# A helical minibinder against Hsp20

The target is the heat shock protein Hsp20 from Bacillaceae, possibly a single domain of it: MMNQDNKKNSLQPFRERPFGDILQSIDSFFQDAVKHLKAPRFIPIYQYETEQEYIVEAELPGVNKEQLTLDIYHNYIKISILSEEIIREENDKEQIVKQSSRFERSERVVELPFAVNESEVKAKLQDGLLKIRIPNKRKKIKID

The starting design is a minibinder of 64 residues: SEEEEYQRWLARLGAASIRTLARLQREFAQAGSLEDKMDALRQARFLKSYLEQVAREDRERRAQ

Here is the predicted structure of the unmutated complex.
């Protein structure tokens, strides 16, 4: 029997969570990307439907649920994101600077082809994708 | 053994994923357009989802 590992603490921590370090690194990448994109100016929105559902997707990399608010008004969904921008001033001296925070709110309004109640809307944020699912209330009209 | 081969496969997947993330980070930093930056993030999202699936399967395998 052998230890697969000359480093005492690299693979054993992974028995409970394989890929723990890489998954953390991916999450850090998302969070750093939010800081650099300053998400307020551009939130990609995609809309599509199936017979059963109308789907709205928003790409929100690095956004946590706590930053996110969804409001329903008649046939509109407003997606609001509260972001903190951390500003570091660095120079070439040994110490840098100042670190400060600024808060921004980004809002996008999505128009739906029908009115919805909040109880009908299901929303999930996973892996930087907000997926909003709504029962499809459109009916096809038969044409003779 | 079969268990050693499985653990090697997990280790290789992890190493390949590290290299893929490093590439995606570079592509994000170097992209000149927002669309290309978002594409790097989409690829990272796929990678994360896949690794999480493999990790779930590993937990279920160990629970037997």
């Amino acid at each position: 029997m052998m230890n697969q590992d000359n480093k005492k603490n690299s693979l054993q921590p992974f028995r409970e969570r394989p890929f723990g370090d890489i998954l953390q690194s991916i999450d850090s990448f998302f969070q750093d990307a939010v800081k650099h994109l300053k998400a307020p100016r551009f939130i990609p929105i995609y809309q599509y439907e199936t017979e059963q559902e109308y789907i709205v997707e928003a790409e929100l990399p690095g956004v946590n649920k706590e930053q996110l608010t969804l409001d329903i008004y008649h046939n509109y969904i407003k997606i609001s994101i509260l972001s903190e921008e951390i500003i570091r001033e660095e120079n070439d001296k040994e110490q840098i600077v100042k670190q400060s925070s600024r808060f921004e709110r980004s809002e996008r309004v999505v128009e739906l082809p029908f009115a919805v109640n909040e109880s009908e809307v299901k929303a999930k944020l996973q892996d930087g994708l907000l997926k909003i699912r709504i029962p499809n209330k459109r009916k096809k009209i038969k044409i003779d | 053994s079969e268990e050693e081969e499985y653990q090697r496969w997990l280790a290789r997947l992890g190493a390949a994923s590290i290299r893929t993330l490093a590439r995606l980070q570079r592509e994000f930093a170097q992209a000149g357009s927002l669309e290309d930056k978002m594409d790097a993030l989409r690829q990272a999202r796929f990678l994360k989802s896949y690794l999480e699936q493999v990790a779930r399967e590993d937990r279920e395998r160990r629970a037997q």

The site centres on a largely helical stretch of the target, where Phe19, Ile22, Leu23, Ile26, Phe29, Phe30, Ala33 and Leu37 form a hydrophobic stripe. The binder lays two helices along it. Its first helix contributes Leu10, Leu13, Ile18, Leu21, Gln25 and Phe28, and its second includes Leu41, Ala44, Leu47, Leu51 and Val54. Beside the stripe, binder Lys48 forms a salt bridge with target Asp27.

All structures and binding effects described here are computed predictions, not experimental findings. Each trial makes one or two swaps in the working design, the best design up to that point, and is compared with it.

## The hydrophobic stripe and its margins

Trial 1 makes the swaps K37Q and A40P, and predicted binding is stronger. Near the start of the binder's second helix, Lys37 only grazes target Leu37. The glutamine that replaces it rests against target Leu37 and Lys38 and forms hydrogen bonds to the backbone of target His36 and Lys38. A neutral amide suits exposed backbone, and it also avoids placing a positive charge beside a target lysine.

Binder Pro40 brushes target Phe29 as lightly as the alanine does, while binder Leu41 loses its contact with target Ala33. The glutamine is the likelier source of the gain, although the swaps are not tested apart. Both enter the working design.

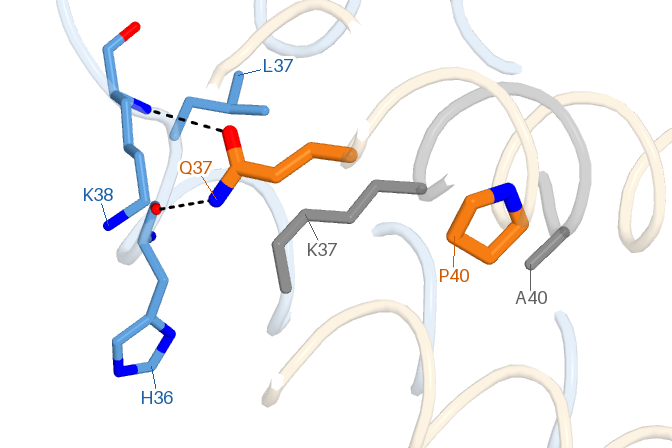
The K37Q and A40P swaps beside target His36, Leu37 and Lys38, with old side chains in gray, new ones in orange and target residues in blue. The close-ups each come from a single predicted structure, whose polar contacts are dashed; the text goes by what most predictions agree on, which may be fewer bonds.

Trial 2 pairs L41V with R45L, and predicted affinity falls sharply. In the working design, binder Leu41 lies against target Phe29 and Phe30. One turn along, binder Arg45 forms a salt bridge with target Glu59 and leans on target Asp127 and Leu129. The variant cannot be placed reliably on the target, so any explanation must be inferred from the old contacts. Valine may be too short to reach the aromatic rings, and leucine cannot supply the charge. Neither swap is kept.

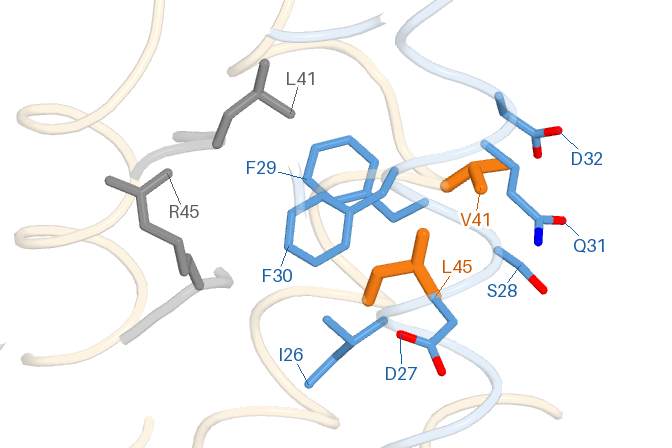
R45L and L41V, laid onto the earlier design's pose, with target residues Ile26 to Asp32.

In trial 3, S33V and R45K make predicted binding much weaker. Binder Ser33, in the loop between the helices, has only a glancing contact with target Lys38, and the variant has no dependable pose. Lysine retains the charge of binder Arg45 but lacks its reach and its flat guanidinium group, which may matter for pairing with target Glu59. Alternatively, valine may disturb the turn into the second helix. The working design stands.

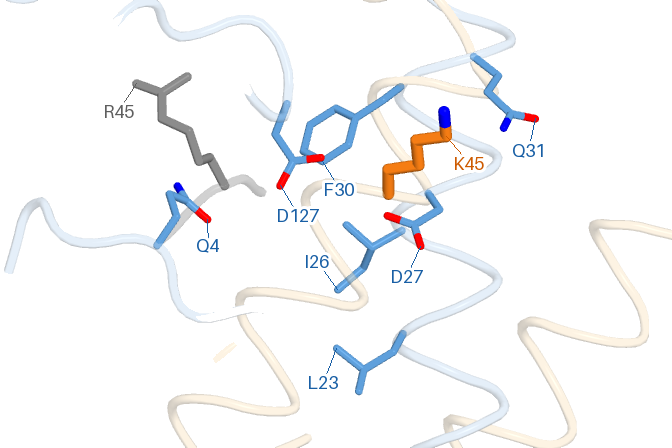
R45K on the earlier design's pose, with target residues including Asp27, Phe30, Gln31 and Asp127.

Trial 4 introduces L13I and L41P, with a large fall in predicted affinity. Binder Leu13 covers target Phe19 at one end of the stripe, while binder Leu41 meets target Phe29 and Phe30. Where their replacements would sit is uncertain. Isoleucine is a modest change, whereas proline removes a backbone hydrogen-bond donor and here directly follows binder Pro40. Distortion of the second helix is therefore a plausible cause, and the pair is dropped.

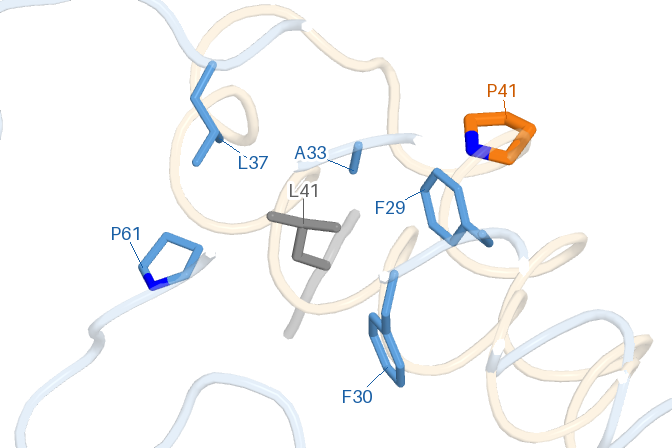
L41P on the earlier design's pose, near target Phe29, Phe30, Ala33, Leu37 and Pro61.

With L21Q and F28Y in trial 5, predicted binding is far weaker. Both positions lie on the binder's first helix, where Leu21 nestles among target Ile22, Ser25, Ile26 and Phe29. Binder Phe28 meets target Phe29, Ala33, His36 and Leu37. No convincing complex emerges for the variant. Each swap brings a polar group to a mostly nonpolar surface, where it would probably shed water without gaining a partner. Both are discarded.

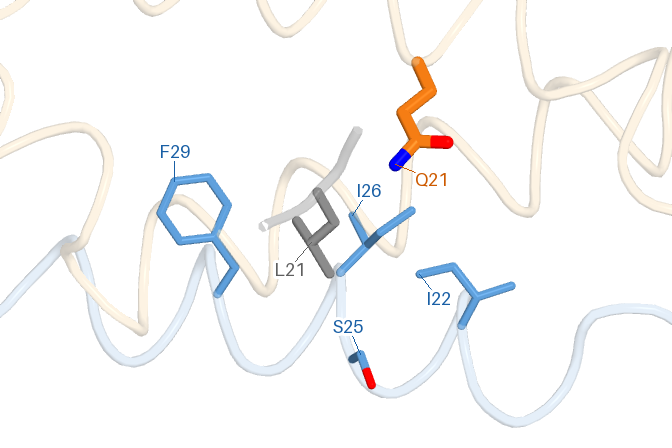
L21Q overlaid on the earlier pose, among target Ile22, Ser25, Ile26 and Phe29.

## Around the binder's turn and along its second helix

Trial 6 makes the single swap L34F, and predicted affinity rises. At the start of the binder's second helix, Leu34 touches target Phe42. Phenylalanine instead settles against target Lys38, Pro40, Pro44 and Pro61, and binder Arg45 gains a contact with target Phe30. Aromatic rings pack well against proline rings, so the broad, flat side chain probably fits this proline-rich patch more fully than leucine does. Phe34 joins the working design.

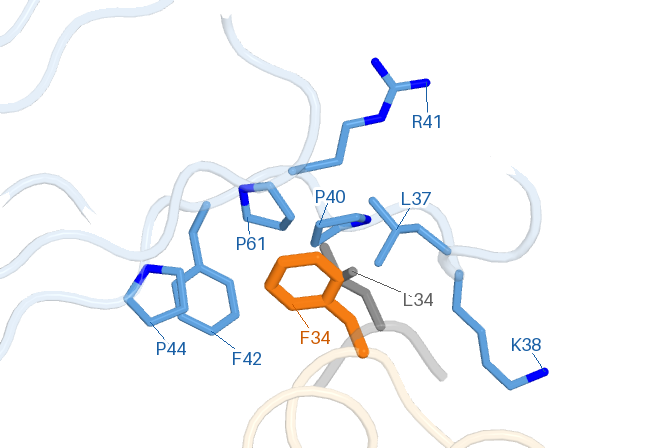
L34F with target Leu37, Lys38, Pro40, Arg41, Phe42, Pro44 and Pro61.

Trial 7 combines S33D and K48R, and predicted binding weakens greatly. Binder Lys48 lays its hydrocarbon stem on target Ile26 and forms salt bridges with target Asp27 and Asp127. Arginine preserves the charge, and an aspartate in place of binder Ser33 might seem to suit nearby target Lys38, yet the variant finds no reliable position. The bulkier arginine tip may fit poorly, or the loop may need its serine, but the contacts do not decide the matter. Neither swap carries forward.

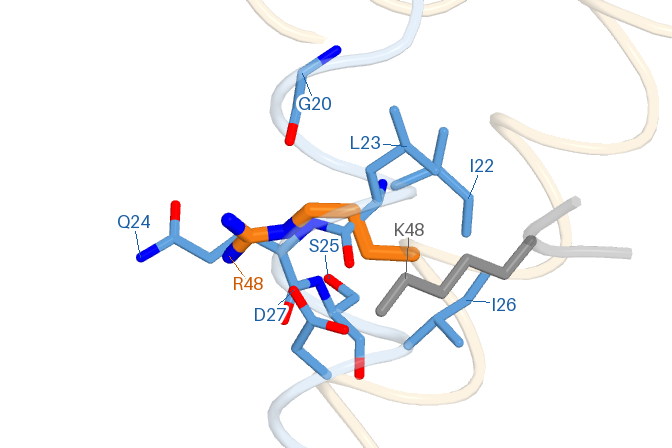
K48R on the earlier design's pose, with target residues including Leu23, Ile26 and Asp27.

In trial 8, A31L alone lowers predicted affinity steeply. Binder Ala31 sits in the connecting loop and just reaches target Lys38, while the leucine variant has no trustworthy placement. So light a contact does not explain the loss. The turn may simply lack room for a larger side chain, and alanine stays.

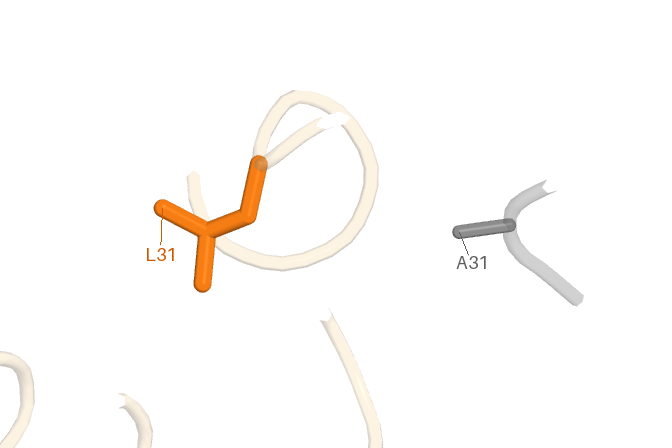
A31L on the earlier design's pose, with no target residue close enough to be drawn.

Trial 9 makes the swap Q64N, and predicted binding is weaker. This is the binder's C-terminal residue, and neither amide keeps a steady contact with the target. The interface offers no explanation, and the working design retains Gln64.

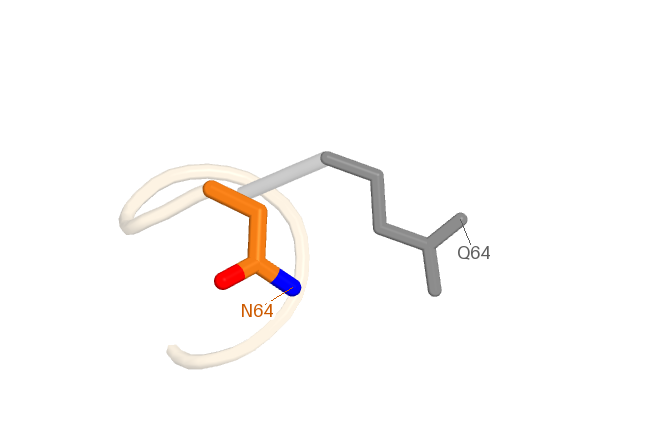
Q64N, with no target residue near enough to appear.

Trial 10 brings together L24R and F34E, and predicted affinity falls a long way. Binder Leu24 only skims target Phe29, whereas binder Phe34 covers the target's proline-rich patch. The variant's pose is unresolved. Glutamate would exchange the ring for a charge against mostly nonpolar residues, and arginine would add another charge at the edge of the stripe. Either could be costly, and both are set aside.

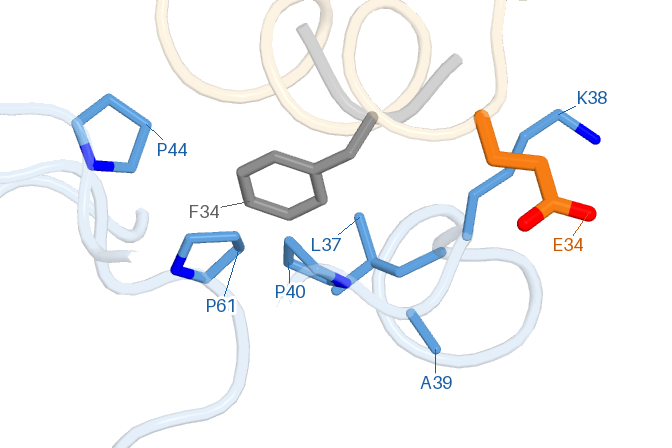
F34E overlaid on the earlier pose, with target Leu37, Lys38, Ala39, Pro40, Pro44 and Pro61.

The swaps of trial 11, L47N and K48A, leave predicted binding much weaker. Binder Leu47 and Lys48 both press on target Ile26, and the lysine also pairs with target Asp27 and Asp127. No secure pose is found for the variant. Asparagine is a poor substitute for a hydrophobic contact and alanine cannot form salt bridges, so packing and charge pairing probably suffer together. The working design is unchanged.

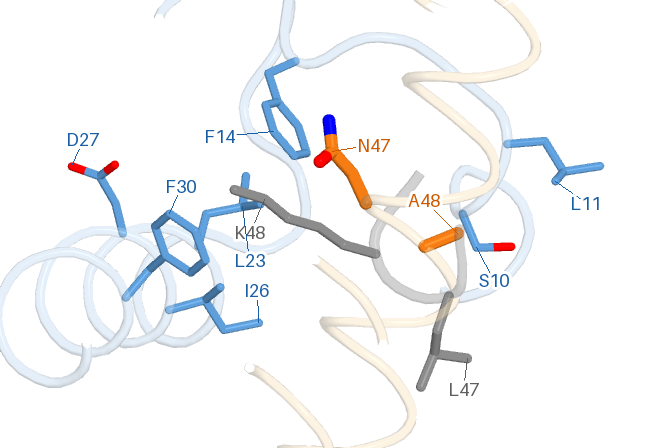
K48A and L47N, with target residues including Leu23, Ile26, Asp27 and Phe30.

Trial 12 tries Q37F with E52Y, and the fall in predicted affinity is large. Binder Phe37 touches target His36 and Leu37, but its side chain cannot make the glutamine's hydrogen bonds to the target backbone. Binder Tyr52 meets target Leu23, as the glutamate does. The whole binder shifts, so that its Leu41 regains target Ala33 while its Phe34 loses target Lys38, Pro44 and Pro61. This suggests that the hydrogen bonds help hold the Phe34 ring in place, although the tyrosine may contribute to the shift. Neither swap is adopted.

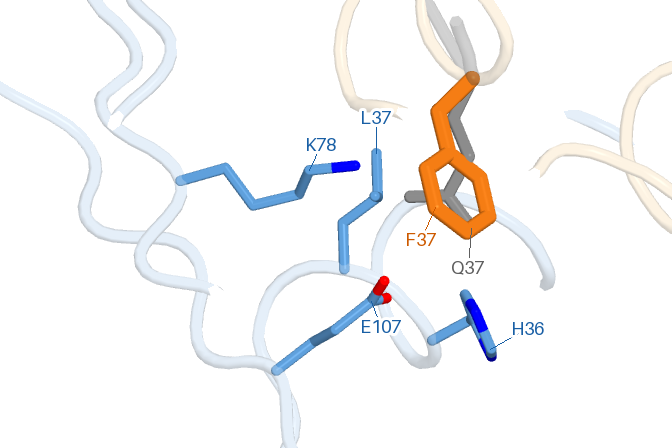
Q37F, with the old binder laid onto the new pose, near target His36, Leu37, Lys78 and Glu107.

For A31L with A44V in trial 13, predicted binding is far weaker. Binder Ala44 tucks its methyl group against target Phe29 and Phe30, where a branched valine could be crowded. However, the variant gives no clear pose, and the loop swap A31L causes a large loss by itself. The trial therefore says little about valine, and both alanines remain.

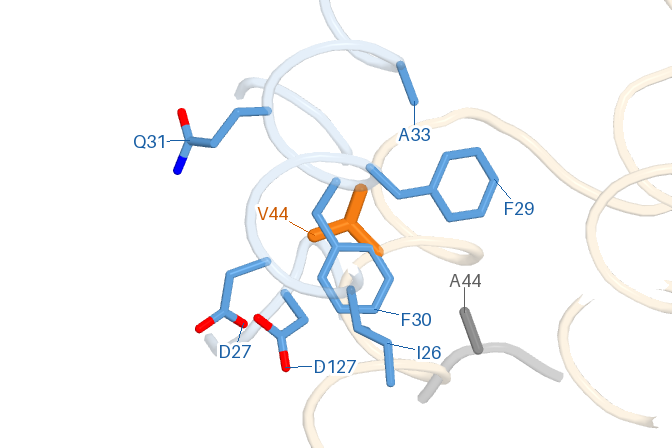
A44V on the earlier design's pose, with target residues including Ile26, Phe29, Phe30 and Ala33.

Trial 14 makes the swaps R45H and L51M, and predicted affinity falls. In the working design, binder Arg45 lies along target Phe30, Asp127 and Leu129, pairs with target Glu59 and donates a hydrogen bond to the backbone of target Asp127. Histidine, shorter and mostly uncharged, keeps only a faint touch on target Phe30.

Binder Leu51 spans target Phe19, Ile22 and Leu23, of which methionine retains only Phe19. The pose also moves, separating binder Ile18 from target Ile22 and binder Phe34 from target Pro44 and Pro61. Both swapped positions lose contacts, so neither can be singled out, and the pair is left behind.

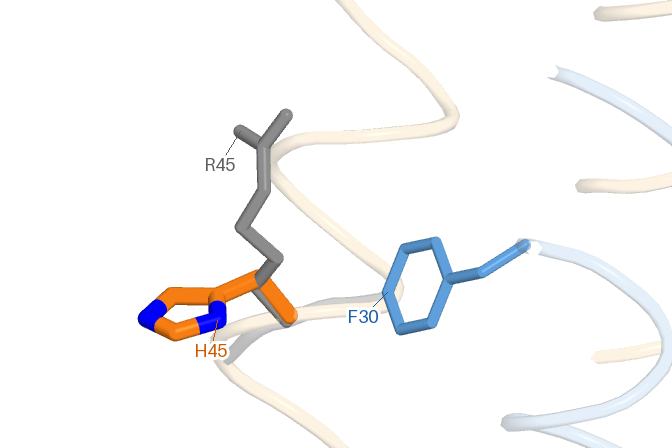
R45H beside target Phe30, with the old binder laid onto the new pose.

## The periphery and the packing face

In trial 15, R12E and F46I give stronger predicted binding. Binder position 12 lies on the first helix and position 46 on the second, and neither has a lasting contact with the target before or after. The contacts thus leave the gain unexplained. An indirect effect on the binder's fold or overall charge is possible. Both swaps pass into the working design.

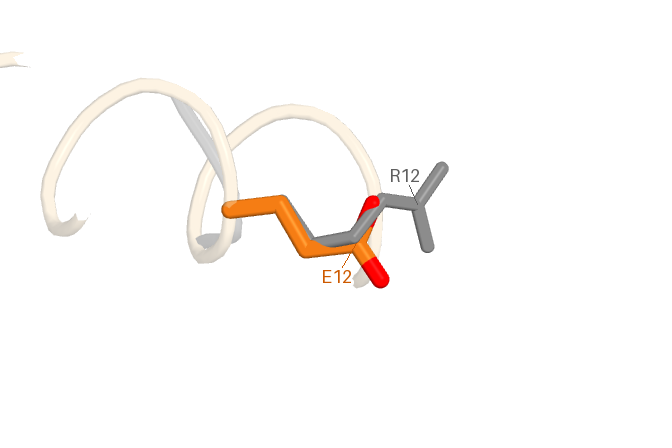
R12E, with no target residue within drawing distance.

Trial 16 tests F34I by itself, and predicted affinity drops markedly. In the current working design, binder Phe34 spreads across target Leu37, Lys38, Ala39, Pro40, Pro44 and Pro61. Isoleucine reaches only target Ala39. Since leucine also does less well here, hydrophobicity alone seems insufficient, and the breadth of the ring is the likely advantage. Phenylalanine is retained.

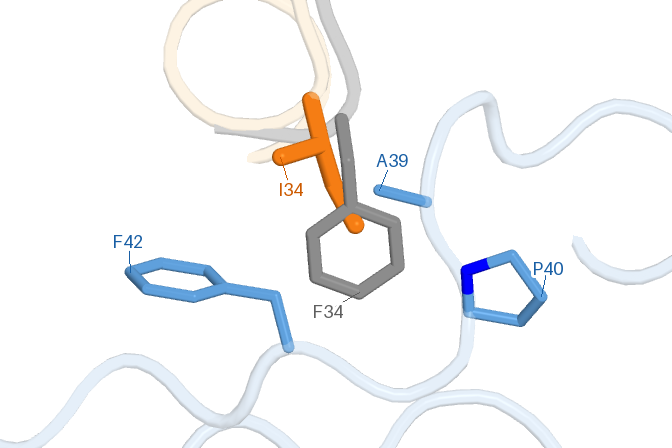
F34I, with the old binder laid onto the new pose, beside target Ala39, Pro40 and Phe42.

With A44P in trial 17, predicted binding becomes much weaker. Binder Ala44 faces target Phe29 and Phe30 from well inside the second helix, and the proline variant cannot be positioned with confidence. Proline probably bends or loosens the helix where it must lie close to those rings. The binder accommodates Pro40, so tolerance of proline appears to depend on position. The swap is not kept.

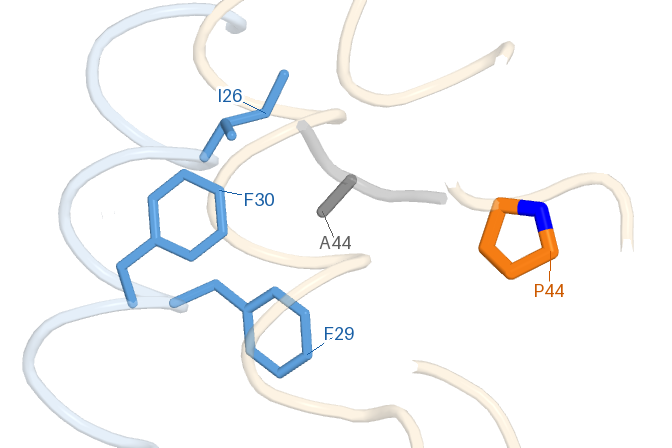
A44P overlaid on the earlier pose, with target Ile26, Phe29 and Phe30.

Trial 18 pairs L21F with L41A, and predicted affinity falls heavily. The variant's placement is again uncertain. Phenylalanine may overfill the space that binder Leu21 occupies among target Ile22, Ser25, Ile26 and Phe29, while alanine may leave a gap where binder Leu41 meets target Phe29 and Phe30. Every replacement of either leucine accompanies a large loss, though always alongside another swap. Both leucines stay.

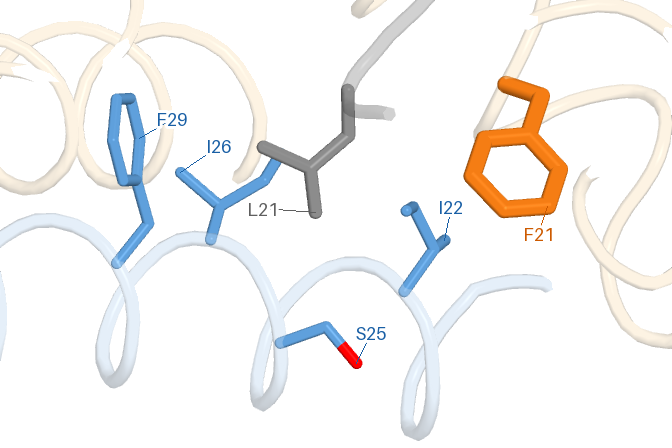
L21F on the earlier design's pose, among target Ile22, Ser25, Ile26 and Phe29.

## The interface as a whole

The best design overall comes from trial 15 and carries R12E, L34F, K37Q, A40P and F46I. Its predicted binding is far stronger than that of the starting design, and its interface is modelled with confidence.

Its sequence is: SEEEEYQRWLAELGAASIRTLARLQREFAQAGSFEDQMDPLRQARILKSYLEQVAREDRERRAQ

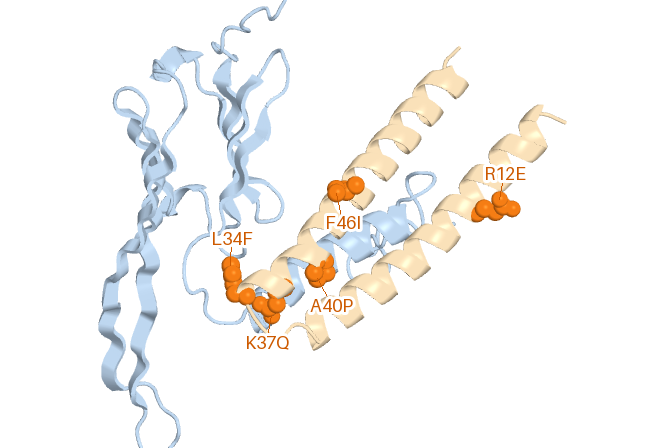
The whole final complex, with the target in pale blue, the binder in pale orange and the side chains that differ from the start as orange spheres.

The predictions favor a binder with a closely fitted nonpolar face along the target's stripe from Phe19 to Leu37. That face uses leucines at binder positions 13, 21, 41, 47 and 51, phenylalanine at 28 and a small alanine at 44. Most of these positions change only in paired swaps, so their individual preferences remain inferences.

Beyond the stripe, the best-supported preference is an aromatic ring at binder position 34, against target Pro40, Pro44 and Pro61. The favored polar contacts are binder Gln37 to the backbone of target His36 and Lys38, binder Arg45 to target Glu59 and Asp127, and binder Lys48 to target Asp27 and Asp127. Binder Glu12 and Ile46 are favored as a pair, without an evident role at the interface.

Single swaps argue against leucine at binder position 31, an aliphatic replacement for the ring at 34, proline at 44 and, for no clear reason, asparagine at 64. Less directly, the predictions discourage adding polar groups to the nonpolar face, resizing its central leucines, or replacing binder Arg45 and Lys48, even with residues of the same charge.